Interviewer: What is the target?

Designer: The protein component of ribonuclease P, a tRNA-processing enzyme, from an unclassified Bacillota bacterium.

Interviewer: Here is its sequence: MKKYETIKEHKKFDYIIHKCPYKKSNSFIIYNKESDFNYPRFGIAVSKKLGNAVTRNRAKRVVRELIHNNKKLFKNNKDYIIIIKKGLLDLSYKELTDELIKTLR

And here is the starting nanobody: EVQLVESGGGLVQPGGSLRLSCAASGRTFEIEINGWFRQAPGKGRELVASIFVLLDRTYYPDSVEGRFTISRDNAKRMVYLQMNSLRAEDTAVYYCAAEVMLDESGKELYWGQGTQVTVSS

Computed backbone of the complex, before any changes:
Amino acid sequence: MKKYETIKEHKKFDYIIHKCPYKKSNSFIIYNKESDFNYPRFGIAVSKKLGNAVTRNRAKRVVRELIHNNKKLFKNNKDYIIIIKKGLLDLSYKELTDELIKTLR
Amino acid sequence: EVQLVESGGGLVQPGGSLRLSCAASGRTFEIEINGWFRQAPGKGRELVASIFVLLDRTYYPDSVEGRFTISRDNAKRMVYLQMNSLRAEDTAVYYCAAEVMLDESGKELYWGQGTQVTVSS
């Protein structure tokens, strides 16, 4: 995931998770919002309940890889925020991919 | 189910401070967002503060940012709104709110009964 594809604005991040529509599964809460960029941007956060810092960082790496390998599922002119929930720890990479597709449908 | 009860409203002079409390009971572990809304006479309800529980991240509209602070005490099942530098336009009924996110894209909203805040000389 390239640096310019990351949502860095704290106020935009907070606005999206408090105000924008979402879809929820056991592993993810996924928000999206229209943007002026001709590529998708991503914010990734991990529930504090998921585990310690090592476990949370591993979960982030898994999701970054998931986004990278499935980039075509994400639309241009959209900001996406993906909140990682504890349910991610119970799924294989393939199962997470299937769940991501279902959540984004 | 979630029940919410507000307290701490009252009459205060401009420039003053007030702290609202919200006691939560029932299935409070399911709450994903706690919020405070207000409704002035003849207007709709507007969000004035919220906190995203999973991340402890807050949101405030420009009209109250820097003056209002939402906080939580999980052990006491309490949500608070600290209101500083109050103005006449802050006069409203204030509602505590809780959001439970349903599977996929639905949500359930729970509301308290409201507490009156009046800012007047």

Where is the site?

Designer: It spans a helix carrying F13, I17 and H18, strand residues including Y22, K24 and I83, and a loop bearing K48. Numbering is sequential along each chain, not an antibody scheme. All structures and effects here are computed, and none has been confirmed by experiment.

Interviewer: Each variant mutates the parent sequence, the best nanobody so far. What about F52D with R57V, in CDR2?

Designer: F52 rests against target I17 and I83, while R57 lies on F13 and I17, salt-bridges D14 and hydrogen-bonds H18 through backbone. The pair is computed to be strongly unfavorable. No reliable pose emerges, plausibly because charge meets a hydrophobic patch and a salt bridge disappears.

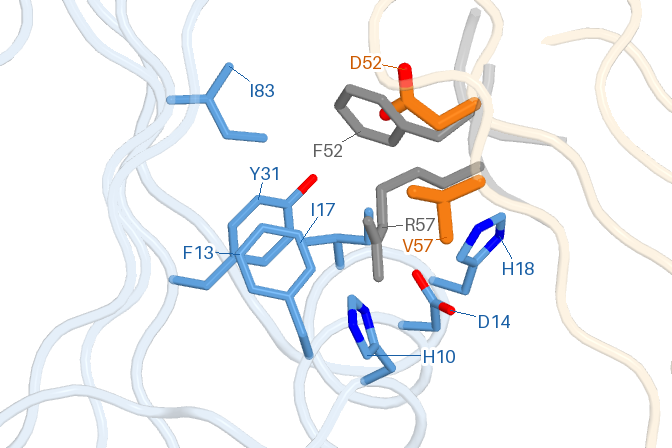
F52D and R57V overlaid on the parent's pose near target D14, I17 and I83, with old side chains gray, new ones orange and target residues blue. In every panel, a dashed line is a polar contact in that particular model; the discussion ignores those that don't recur across predictions.

Interviewer: And I33A with I51L?

Designer: I33, in CDR1, grazes target I17, and I51 grazes H18. This variant is computed to be very unfavorable, with no dependable placement. Such slight contacts don't explain that.

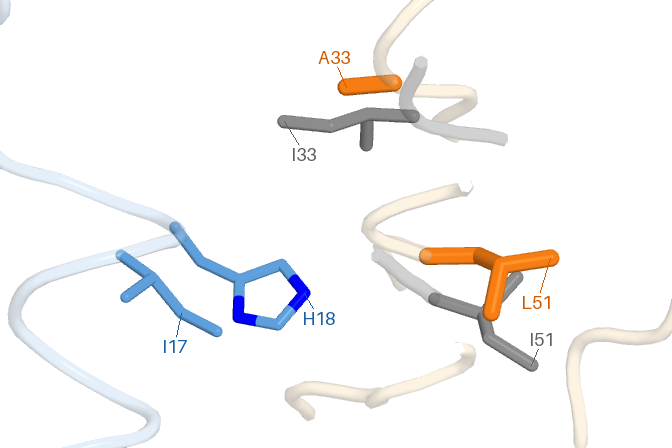
I33A and I51L near target I17 and H18.

Interviewer: How about L55Y and R57K?

Designer: L55 nestles among target F13, A45 and I83, and R57 pairs with D14. Together they are computed to be sharply unfavorable, leaving the pose uncertain. Tyrosine may be too bulky, or lysine may not reproduce arginine's contacts.

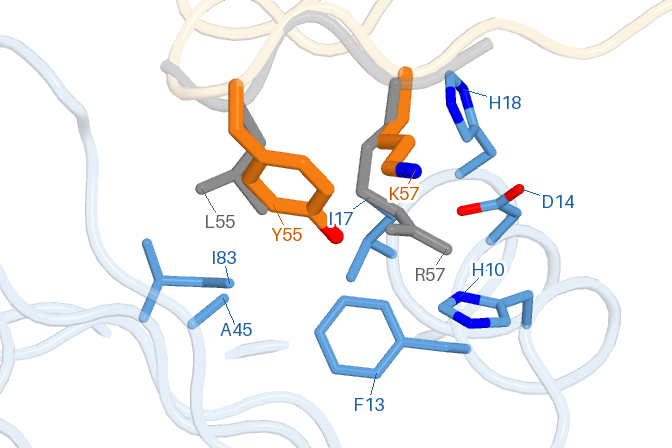
L55Y and R57K with target F13, D14, A45 and I83.

Interviewer: In CDR3, S105G with K107E?

Designer: Both original residues only brush target Y22. The variant is computed to be highly unfavorable and has no convincing pose. The contacts offer no clear cause.

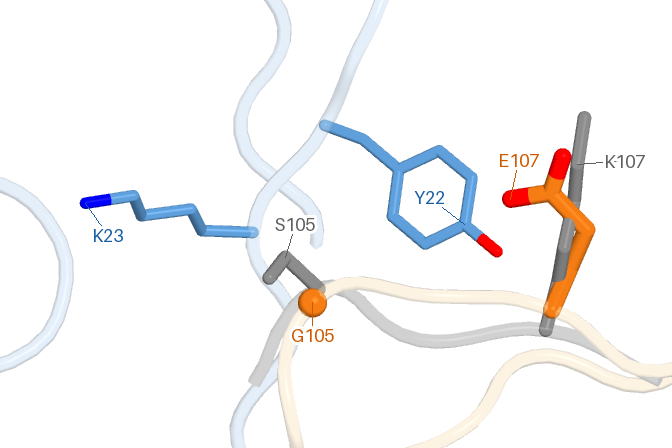
S105G and K107E overlaid on the parent's pose beside target Y22 and K23.

Interviewer: What if E32D accompanies L55Y?

Designer: E32 salt-bridges target K24, and L55 occupies its hydrophobic patch. This too is computed to be strongly unfavorable, without a settled pose. The shared tyrosine is a suspect, though never tested alone.

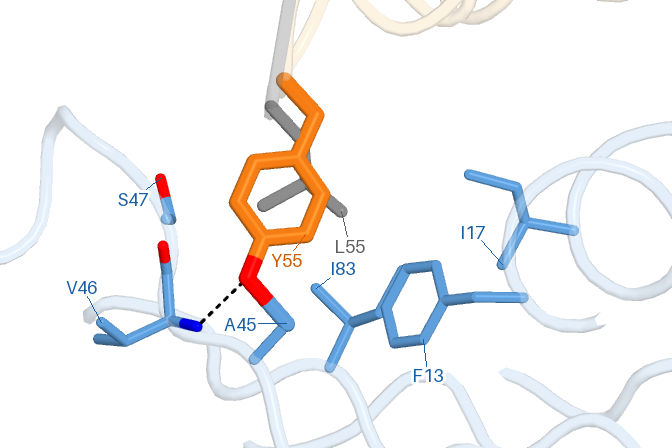
L55Y among target F13, A45 and I83.

Interviewer: Y59I and E99Q?

Designer: Y59 lies against target Y15 and H18, and E99 hydrogen-bonds Y22. The change is computed to be unfavorable. I59 touches D14 and H18 but misses Y15, Q99 has no steady partner, and L55 loses I83. A flat ring probably covers this helix better.

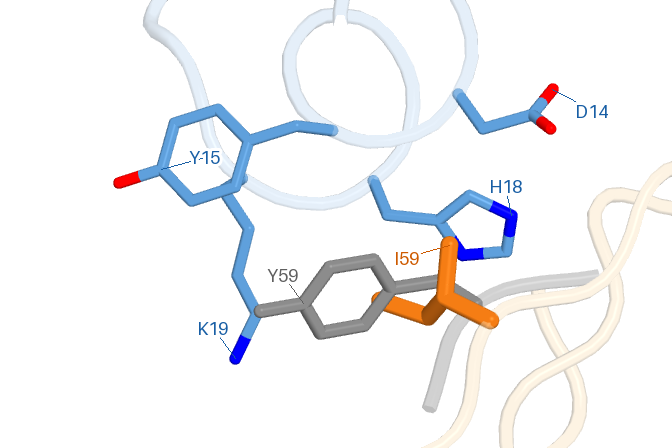
Y59I near target D14, Y15 and H18.

Interviewer: What does E104R do alone?

Designer: E104 skims target Y22, K24 and K102. The mutation is computed to be strongly favorable. R104 makes a backbone-to-backbone hydrogen bond with K24 and bonds to target K102's backbone, despite that lysine's nearby positive charge. These gains apparently outweigh the loss of E32's salt bridge and M101's hydrogen bond to K24. This becomes the parent sequence.

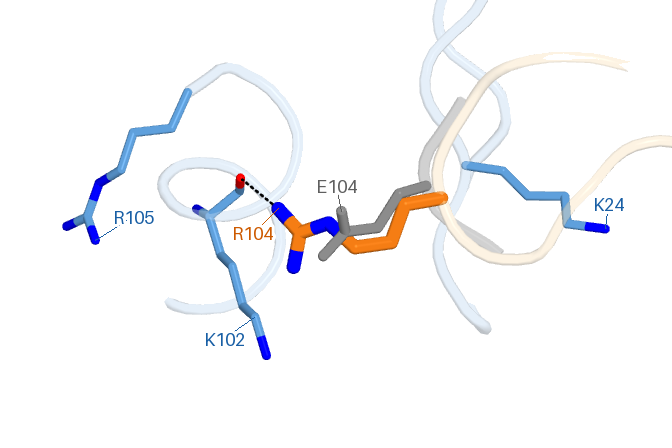
E104R with target K24, K102 and R105.

Interviewer: Then E32L with V100K?

Designer: E32 now hardly reaches target K24, and V100 has no steady contact. The pair is computed to be favorable and is carried forward. L32 packs against Y22, which K100 grazes. Nanobody I33, F52 and Y59 gain contacts with H18, Y31 and K19 respectively, while M101 and G106 lose Y22 and R104 loses K102. Better packing may explain it, but neither mutation is isolated.

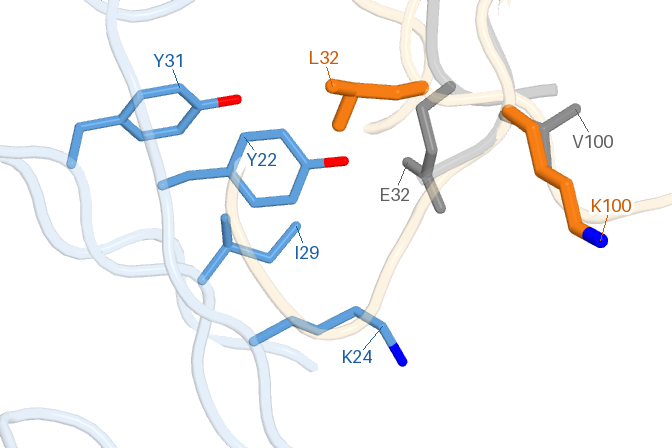
E32L and V100K near target Y22, K24 and Y31.

Interviewer: F52R and S105L?

Designer: F52 contacts target I17, H18, Y31 and I83, while S105 touches P21 and pairs backbones with Y22. The result is computed to be very unfavorable, with no trustworthy pose. Arginine may suit that largely hydrophobic surface poorly, or leucine may crowd the backbone pairing.

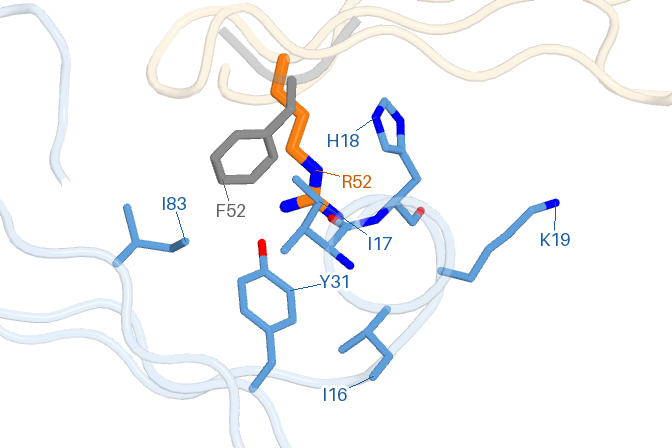
F52R overlaid on the parent's pose near target I17, H18, Y31 and I83.

Interviewer: And Y59H with M101Q?

Designer: Y59 spans target Y15, H18 and K19, and M101 lies on K24 and I29. These mutations are computed to be strongly unfavorable. H59 retains only H18. Q101 keeps K24 and hydrogen-bonds K85 but leaves I29, and nanobody L102 loses its bond to Y22. The new polar contact seemingly cannot replace the lost packing.

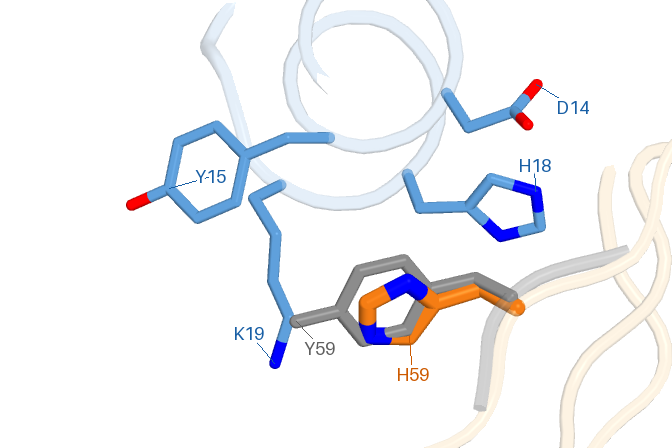
Y59H beside target Y15, H18 and K19.

Interviewer: What about Y59F with L102R?

Designer: Y59 has those same partners, and L102 hydrogen-bonds target Y22 through backbone. The variant is computed to be about neutral, so the parent sequence stays. These contacts all survive, and S105 adds a bond to Y22's backbone. That suggests the ring at 59 matters more than its hydroxyl.

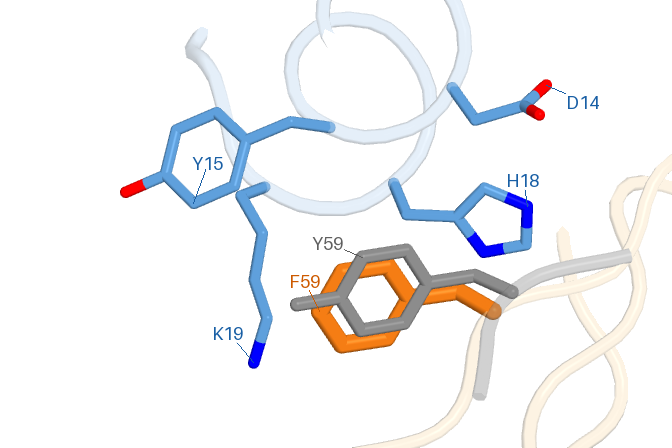
Y59F beside target Y15, H18 and K19.

Interviewer: I51Y with L55I?

Designer: I51 grazes target H18, and L55 sits on F13, A45 and I83. The combination is computed to be heavily unfavorable. Y51 still only grazes H18, and I55 keeps leucine's partners and adds I17, though F52 loses H18. The contacts don't account for so large a drop.

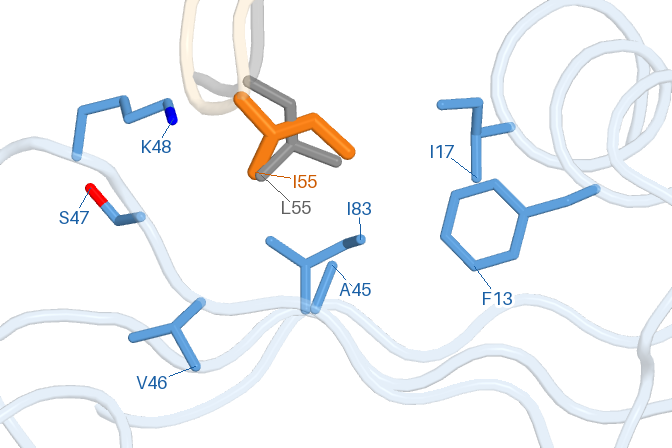
L55I among target F13, I17, A45 and I83.

Interviewer: L32A and L55N?

Designer: L32 leans on target Y22, and L55 fills the patch by F13. This is computed to be strongly unfavorable, and no clear pose remains. Both mutations remove hydrophobic surface, a likely cause.

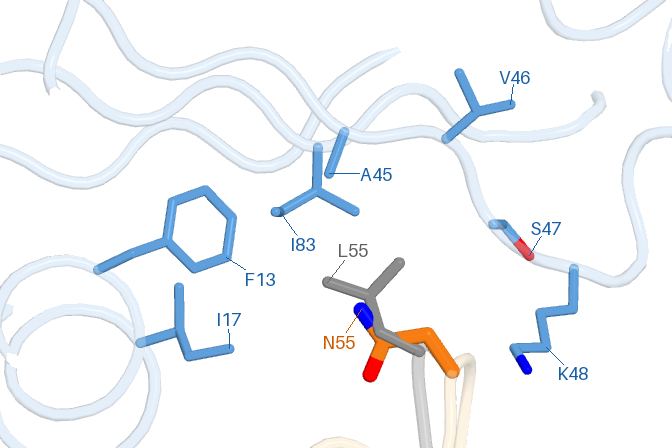
L55N overlaid on the parent's pose near target F13, A45 and I83.

Interviewer: How does I33L fare with F52H?

Designer: I33 touches target H18, and F52 meets I17, H18, Y31 and I83. The pair is computed to be favorable and enters the parent sequence. L33 keeps H18, and S50 now packs there too. H52 retains only I17 as a packing partner but hydrogen-bonds Y31. A ring with a polar edge may suit this spot, although L33 could also contribute.

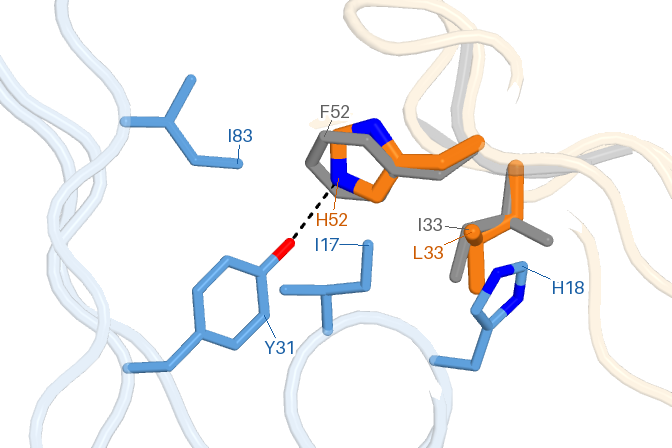
I33L and F52H with target I17, H18, Y31 and I83.

Interviewer: D56H and R57Y?

Designer: D56 salt-bridges target K48, while R57 salt-bridges D14, bonds to H10 and H18, and covers F13 and I17. Replacing them is computed to be very unfavorable. The pose becomes unreliable, probably because both charge pairs vanish.

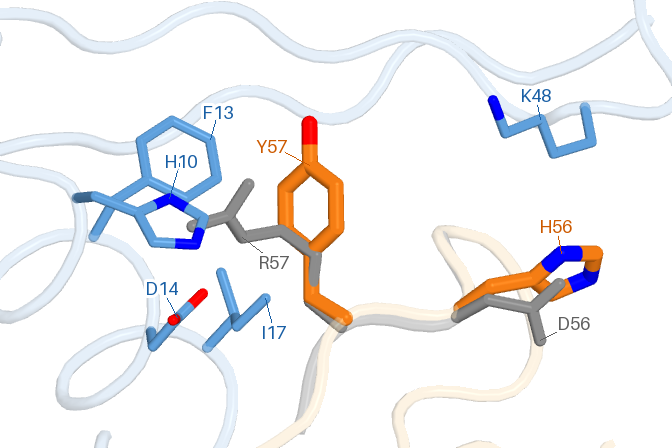
D56H and R57Y near target H10, D14 and K48.

Interviewer: L32F with S105G?

Designer: L32 rests on target Y22, and S105 packs against P21 and Y22 while pairing with Y22's backbone. The variant is computed to be strongly unfavorable. F32 finds no steady partner, G105 merely brushes Y22 and K23, and L33 and S50 lose H18. Despite new CDR2 contacts, the larger ring may shift the nanobody.

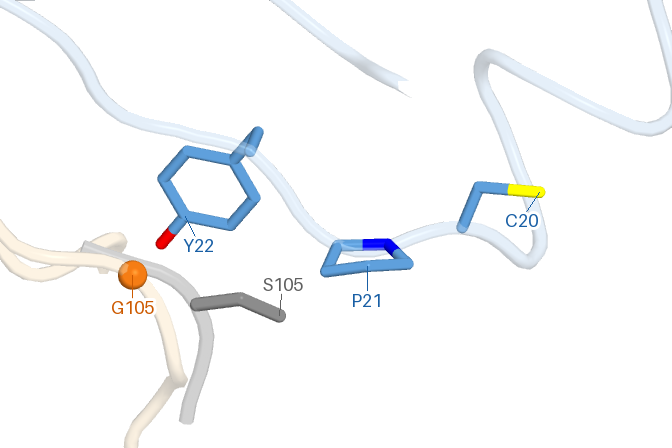
S105G beside target C20, P21 and Y22.

Interviewer: And S50D with S105G?

Designer: S50 packs against and hydrogen-bonds target H18, and S105 adjoins P21 and Y22. This pairing is computed to be sharply unfavorable. D50 keeps H18 and G105 keeps the backbone bond, but D56 loses K48, L54's bond moves from K48 to S47, and R104 nears positive K23. The added charge may displace CDR2.

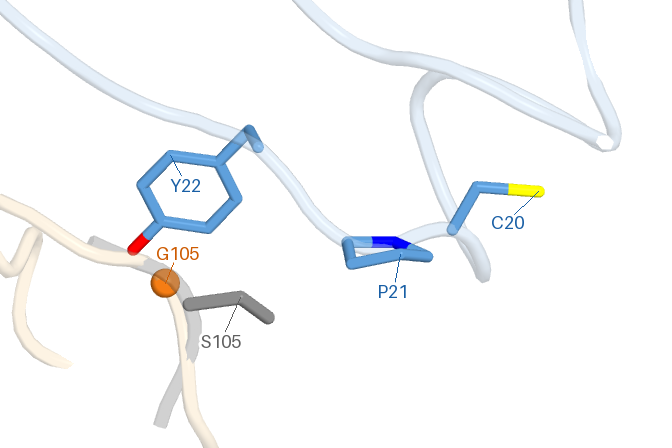
S105G near target P21 and Y22.

Interviewer: What about D103E with S105G?

Designer: D103 holds target K24 by a backbone hydrogen bond and a salt bridge, and S105 lies along P21 and Y22. The effect is computed to be roughly neutral, leaving the parent sequence unchanged. E103 keeps both links, G105 keeps its backbone bond, and R104 gains contacts with target K23 and T103. Glycine is thus tolerable here, hinting that its partners contributed to the earlier losses.

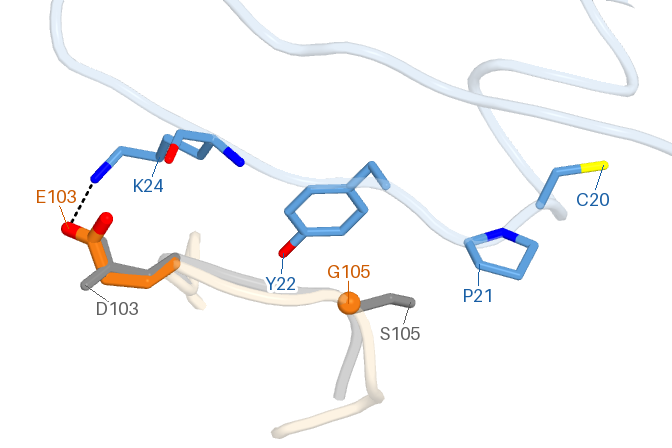
D103E and S105G with target P21, Y22 and K24.

Interviewer: Which design is best overall?

Designer: The one carrying E32L, I33L, F52H, V100K and E104R. It is computed to be far more favorable than the start, with a confidently predicted interface.

Its sequence is: EVQLVESGGGLVQPGGSLRLSCAASGRTFEILLNGWFRQAPGKGRELVASIHVLLDRTYYPDSVEGRFTISRDNAKRMVYLQMNSLRAEDTAVYYCAAEKMLDRSGKELYWGQGTQVTVSS

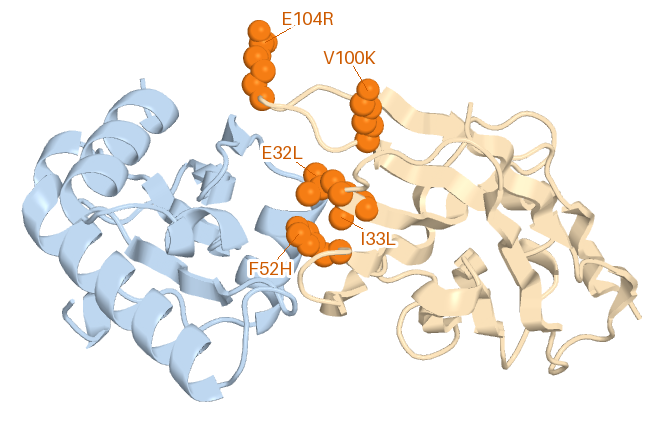
The final complex, with the target pale blue, the nanobody pale orange and side chains that differ from the start as orange spheres.

Interviewer: So what does this target want from a binder?

Designer: The predictions favor a CDR2 combining hydrophobic packing with matched charges: L55 on target F13, A45 and I83, H52 between I17 and Y31, D56 against K48, and R57 against D14. Nanobody L33 and a small, neutral S50 meet target H18, tyrosine or phenylalanine at 59 covers Y15 and H18, and framework E65 pairs with K11.

Along the target's strand, they favor L32 on Y22, M101 on K24 and I29, an acid at 103 for K24, and backbone bonds from 102 and 105 to Y22. Arginine at 104 is the only gain shown in isolation, although it has no steady contact in the final model.

They argue against aspartate or arginine at 52, replacing L55 or R57, and a smaller side chain at 59. Those cautions come from paired mutations, so the blame on any single position remains an inference.